Student: The target is Spore-associated protein A, from Streptomycetaceae.

Target sequence: MTAGLLFVSASAAGAVGYGLCGSGHQLVDSAPIGSLGTAYLTWNAKAGTNCVVVVRKEPGAAVSMNAMIGRDDGVQDVDSGYYTSYAGPVFVNGRGSCIDWGGVIQNQEVNRWNSHCG

Starting minibinder sequence: QSEAEKAAKKAIEEIKKLMEKKGIKGEAEIKLKLSEEKLKKGSASEQELEQLMAFLRFLKRILSK

Tutor: All the structures and outcomes we discuss are computed predictions, and none is an experimental measurement.

Student: The first step changes the binder's alanine 28 to leucine, phenylalanine 55 to isoleucine and phenylalanine 58 to tyrosine. Ala28, in helix 2, grazes the target's Gly74 and Gln76. In helix 3, Phe55 rests on target Val78, and Phe58 on Met68, Ile69, Asp100, Trp101 and Trp113. What happens?

Tutor: Predicted binding is reduced, so the starting design stays. The variant has no reliable placement on the target. Tyrosine's hydroxyl may suit that largely nonpolar patch poorly, but any of the substitutions could be responsible.

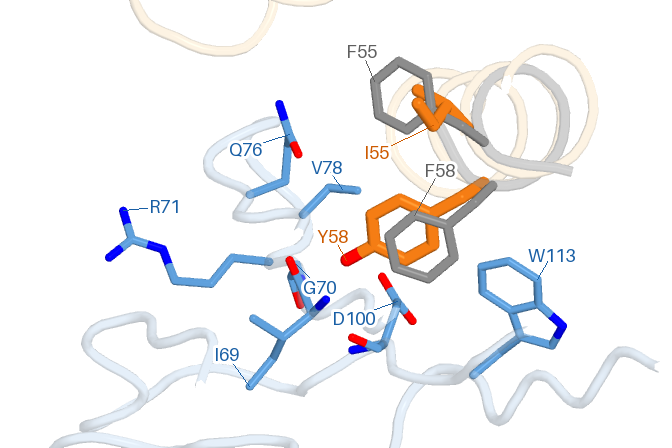
Phenylalanine 58 to tyrosine and phenylalanine 55 to isoleucine, overlaid on the earlier pose, with old side chains gray, new ones orange, and target residues including Val78 and Trp113 blue. Throughout, dashed lines are the polar contacts of just the one model drawn; some don't hold up in repeat predictions, and the text doesn't count them.

Student: What about alanine 54 to tyrosine, in helix 3? The alanine only brushes target Met68, Val104 and Glu109.

Tutor: Predicted binding is essentially unchanged, and the substitution is not kept. Tyr54 lies against target Val104 and Glu109, and binder Gln51 gains contacts, but binder Arg57 loses its salt bridge to Glu109. The gains and the loss may cancel.

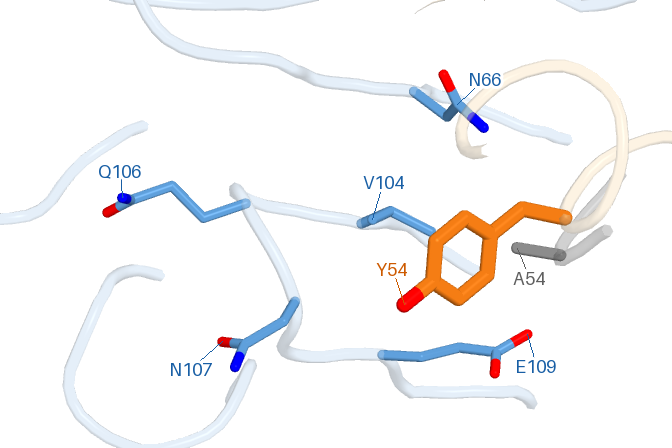
Alanine 54 to tyrosine, with target Val104 and Glu109.

Student: Next come lysine 31 to alanine, alanine 54 to lysine and phenylalanine 55 to leucine. Lys31, in helix 2, forms a salt bridge with target Asp77 and a hydrogen bond to the backbone of Val78, the residue Phe55 touches. Ala54 makes little contact.

Tutor: Together they reduce predicted binding and are dropped. No dependable pose emerges, so I can only infer that removing the lysine's bonds or shrinking the side chain at 55 may contribute.

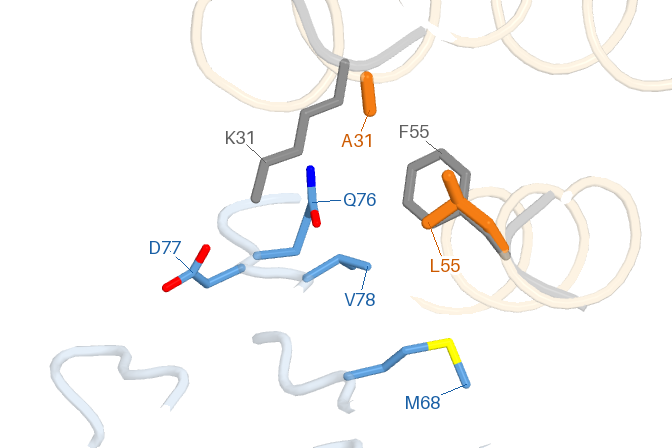
Phenylalanine 55 to leucine and lysine 31 to alanine, overlaid on the earlier pose beside target Asp77 and Val78.

Student: And lysine 31 to phenylalanine alone, replacing that partner of target Asp77 and Val78?

Tutor: Predicted binding is reduced, with the binder's position uncertain, so Lys31 stays. A phenyl ring cannot replace the lysine's polar bonds, which may be the cost.

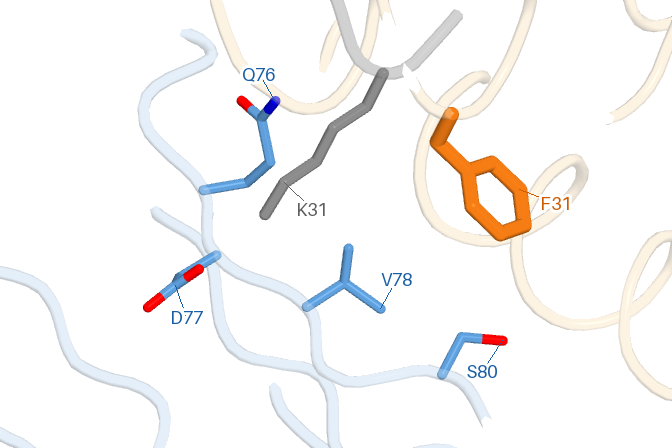
Lysine 31 to phenylalanine, with target Gln76, Asp77 and Val78.

Student: Another step combines glutamate 27 to alanine, glutamate 48 to arginine and glutamine 51 to arginine. Glu27, in helix 2, sits near the similarly charged target Asp77. In helix 3, Glu48 touches target Tyr82, while Gln51 hydrogen-bonds to Ser64 and Asn66 and lies against Met65 and Val104.

Tutor: This reduces predicted binding and is set aside. Without a trustworthy pose the cause is unclear. Removing a repulsion should help, so perhaps one of the long, charged arginines fits badly.

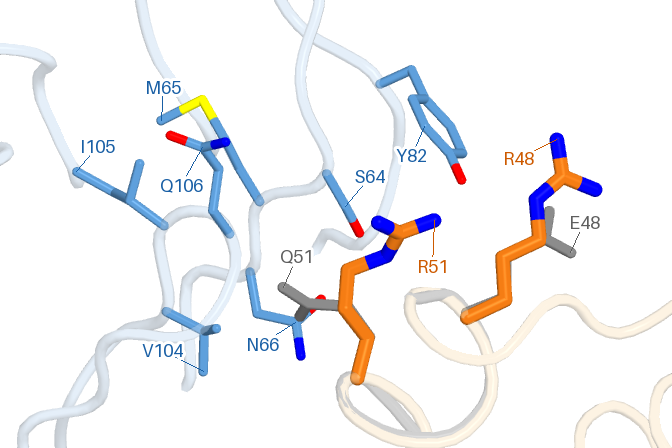
Glutamine 51 to arginine and glutamate 48 to arginine, overlaid on the earlier pose beside target Ser64, Asn66 and Tyr82.

Student: How does phenylalanine 58 to tryptophan fare, in the target patch around Met68, Trp101 and Trp113?

Tutor: Predicted binding is reduced, and no clear bound arrangement appears. Phe58 stays. The larger double ring probably fails to match the space that phenylalanine fills.

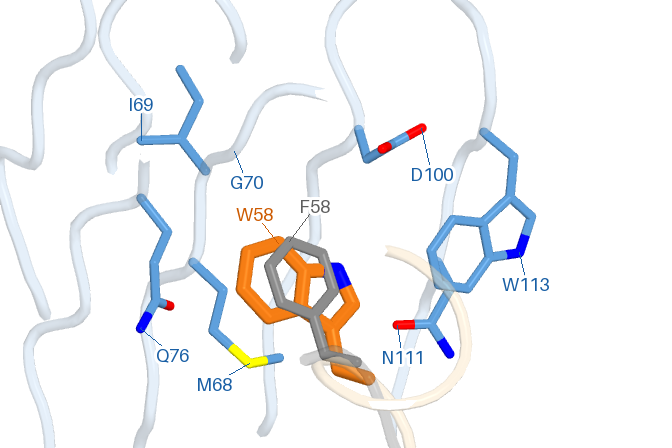
Phenylalanine 58 to tryptophan, with target Met68, Asp100 and Trp113.

Student: And arginine 61 to tryptophan? Arg61, in helix 3, leans on target Trp113.

Tutor: Here too predicted binding is reduced, and Arg61 remains. Two tryptophans can stack, but this variant is not placed reliably, so there are no contacts to explain the result.

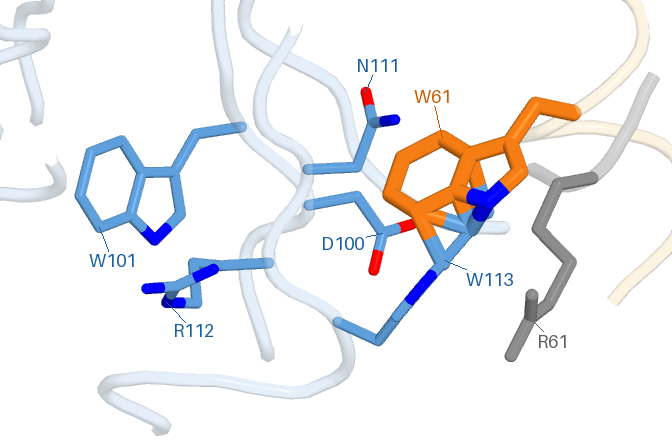
Arginine 61 to tryptophan, with target Asn111, Arg112 and Trp113.

Student: Now take lysine 31 to histidine, phenylalanine 58 to glutamine and isoleucine 62 to arginine. Lys31 pairs with target Asp77, Phe58 covers the Met68 patch, and Ile62, in helix 3, meets target Gly70 and Asp100.

Tutor: The result is reduced predicted binding with no settled pose, leaving the start as the best design so far. Making two hydrophobic contacts polar plausibly hurts, though the effects cannot be separated.

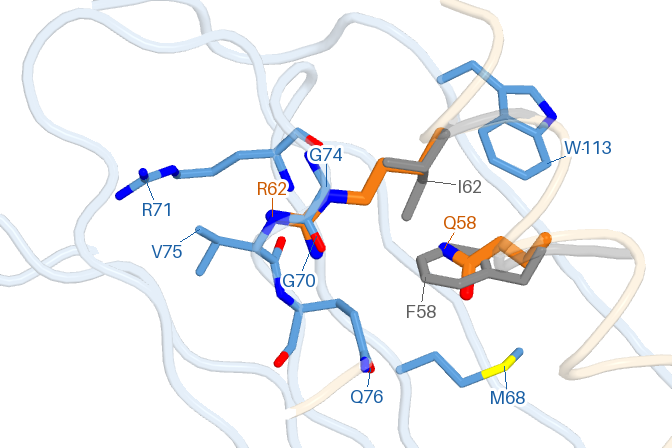
Phenylalanine 58 to glutamine and isoleucine 62 to arginine, overlaid on the earlier pose beside target Met68, Gly70 and Trp113.

Student: What about glutamate 50 to histidine? Glu50, in helix 3, hardly reaches target Asn107.

Tutor: Predicted binding is improved, making this the best design so far. His50 lies against target Asn107 and Glu109, and hydrogen-bonds to Glu109 and the Gln106 backbone. A ring probably fills this spot better than a negative charge near Glu109. Binder Gln51 also gains contacts, while Lys31 loses its salt bridge to target Asp77, suggesting that bridge is dispensable.

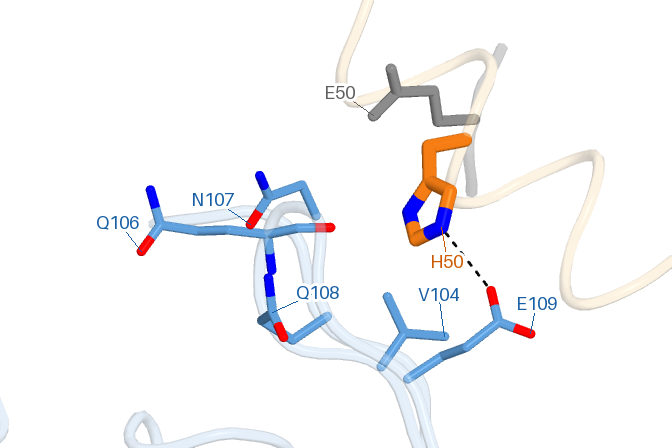
Glutamate 50 to histidine, with target Gln106, Asn107 and Glu109.

Student: With His50 in place, what does arginine 61 to tryptophan do? Arg61 still rests on target Trp113.

Tutor: This time predicted binding is about unchanged, and Arg61 is retained. Trp61 spreads over target Asn111, Arg112 and Trp113, but the binder shifts. It gains contacts from target Asp73 to Val75 and loses others with Ser64, Tyr82 and Gln106, apparently trading one end of the interface for the other.

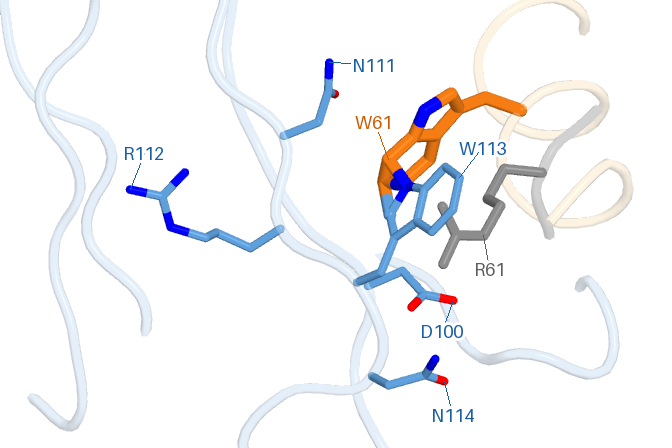
Arginine 61 to tryptophan, with target Asn111, Trp113 and Asn114.

Student: The next step joins alanine 28 to leucine, histidine 50 to phenylalanine and isoleucine 62 to methionine. Ala28 skims target Gln76, His50 bonds to Gln106 and Glu109, and Ile62 touches Gly70, Gly74 and Asp100.

Tutor: Predicted binding is greatly improved, and all three carry forward. Leu28 settles against target Gln76, Phe50 against Val104 and Asn107, and Met62 adds Arg71 to isoleucine's contacts. Binder Lys22 and Ile24 also engage the target from Asp72 to Gly74, although binder Lys65 loses its salt bridge to Asp72. Broader packing likely outweighs the lost polar bonds, but no single substitution can take the credit.

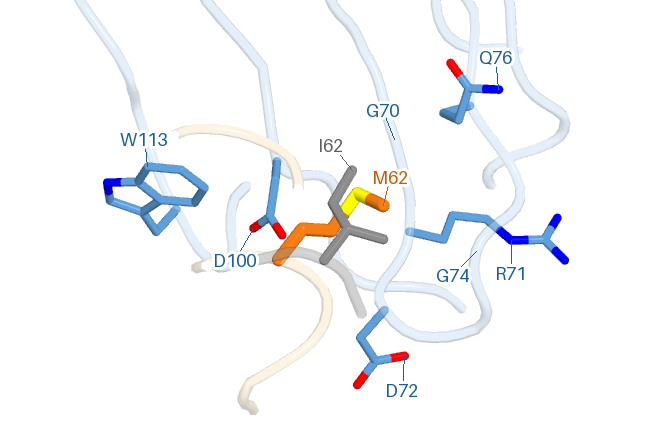
Isoleucine 62 to methionine, with target Gly70, Arg71, Gly74 and Asp100.

Student: Then come glutamine 51 to threonine, phenylalanine 55 to tyrosine and phenylalanine 58 to histidine. Gln51 now hydrogen-bonds to target Met65, Asn66 and Gly81, Phe55 touches Met68 and Val78, and Phe58 holds its usual patch.

Tutor: Predicted binding is sharply reduced, no credible pose remains, and the set is discarded. More polar rings may suit the surface around target Met68 poorly, and threonine may be too short.

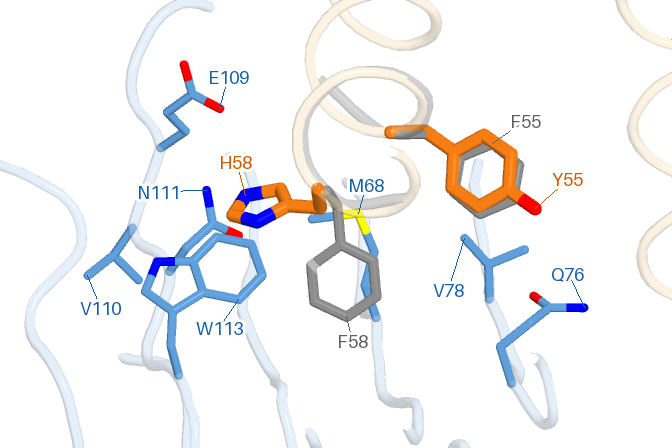
Phenylalanine 58 to histidine and phenylalanine 55 to tyrosine, overlaid on the earlier pose beside target Met68, Val78 and Trp113.

Student: What happens with leucine 28 to asparagine, where the leucine lies on target Gln76?

Tutor: It greatly reduces predicted binding, so Leu28 stays. Asn28 still touches Gln76 and even hydrogen-bonds to it and to the target's Gly74 backbone. However, binder Lys22, Ile24 and Lys31 each lose an interaction. The new bonds may not repay those losses and the cost of stripping water from an amide.

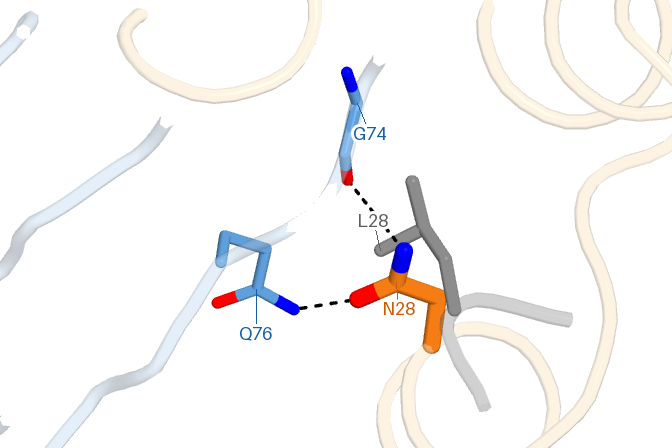
Leucine 28 to asparagine, with target Gly74 and Gln76.

Student: And glutamine 51 to leucine? Gln51 contacts target Ser64, besides its hydrogen bonds to Met65, Asn66 and Gly81.

Tutor: Predicted binding is improved, and Leu51 joins the best design so far. It nestles against target Ser64, Met65, Asn66 and Val104 without those hydrogen bonds. A close nonpolar fit seems to be worth more here, perhaps because leucine is easier to bury.

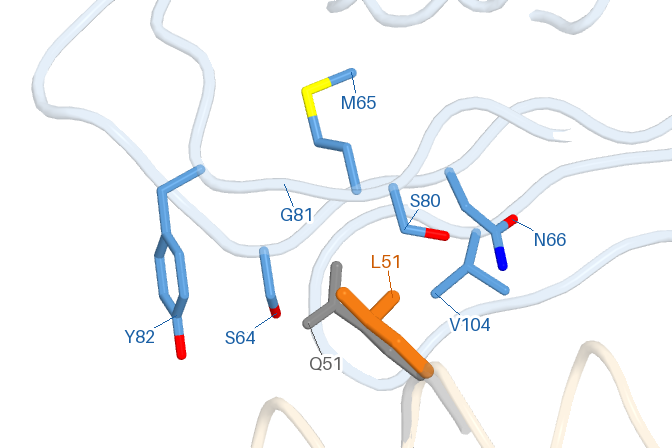
Glutamine 51 to leucine, with target Ser64, Met65, Asn66 and Val104.

Student: What about phenylalanine 50 to leucine, phenylalanine 58 to methionine and arginine 61 to tryptophan? Phe50 meets target Val104 and Asn107, Phe58 the Met68 patch, and Arg61 Trp113.

Tutor: Predicted binding is greatly reduced, with no convincing placement, and none is kept. Leucine and methionine are still hydrophobic, so flat rings may matter at 50 and 58, though Trp61 could share the blame.

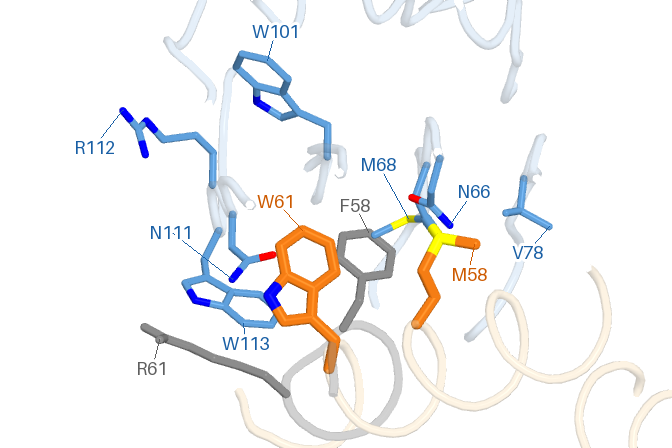
Phenylalanine 58 to methionine and arginine 61 to tryptophan, with target Met68, Trp101 and Trp113.

Student: And lysine 31 to arginine? Lys31 now lies along target Gln76 and hydrogen-bonds to it.

Tutor: Despite the conserved charge, predicted binding is strongly reduced, so lysine stays. Arg31 keeps a hydrogen bond to Gln76 and touches target Val78. Elsewhere, binder Met62 gains contact with target Gly74, and binder Ser45 loses its hydrogen bond to Tyr82. These modest changes do not explain so large a drop.

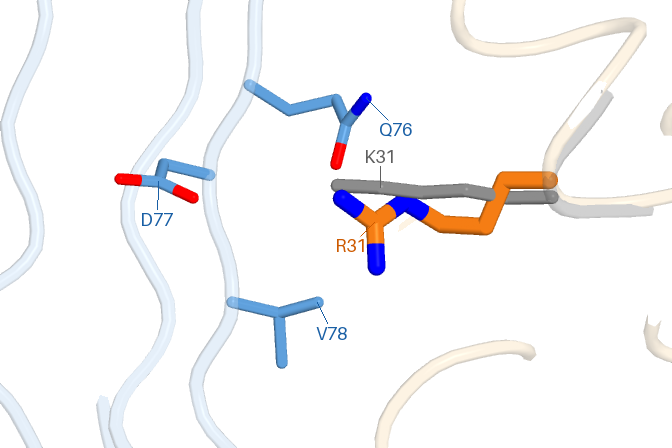
Lysine 31 to arginine, with target Gln76, Asp77 and Val78.

Student: Which design is best overall?

Tutor: The one carrying Leu28, Phe50, Leu51 and Met62. Its predicted binding is greatly improved over the start, and its interface is modelled with confidence.

Final sequence: QSEAEKAAKKAIEEIKKLMEKKGIKGELEIKLKLSEEKLKKGSASEQELFLLMAFLRFLKRMLSK

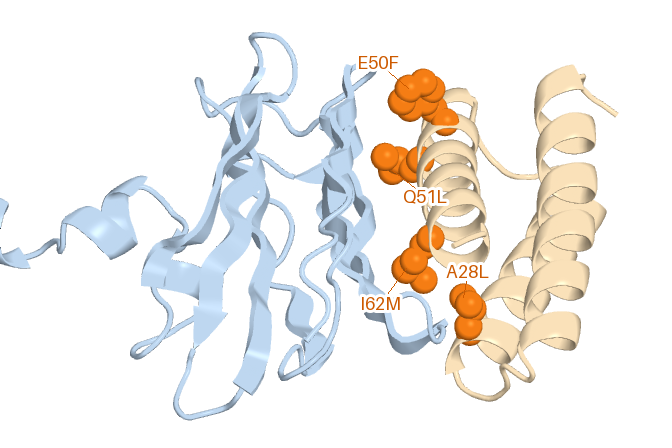
The whole final complex, with the target pale blue, the binder pale orange and side chains that differ from the start as orange spheres.

Student: So what does this target want from a binder?

Tutor: The predictions favor a helix that lays hydrophobic side chains across the target's strands. Phe58 covers target Met68, Trp101 and Trp113, with Phe55 alongside on Met68 and Val78. Phe50 and Leu51 meet target Val104, while Met62 reaches Gly70 and Arg71. From the neighboring helix, Leu28 and Lys31 hold target Gln76. Around this core, Arg57 and Lys65 form salt bridges with target Glu109 and Asp100, and Arg61 rests on Trp113.

They disfavor replacing Phe58 or Lys31, even with similar residues. Variants that replace Phe55 also fare worse, though it never changes alone, and tryptophan at 61 brings no gain. At 28 and 51, they favor leucine over an amide side chain, even when the amide makes hydrogen bonds that leucine cannot.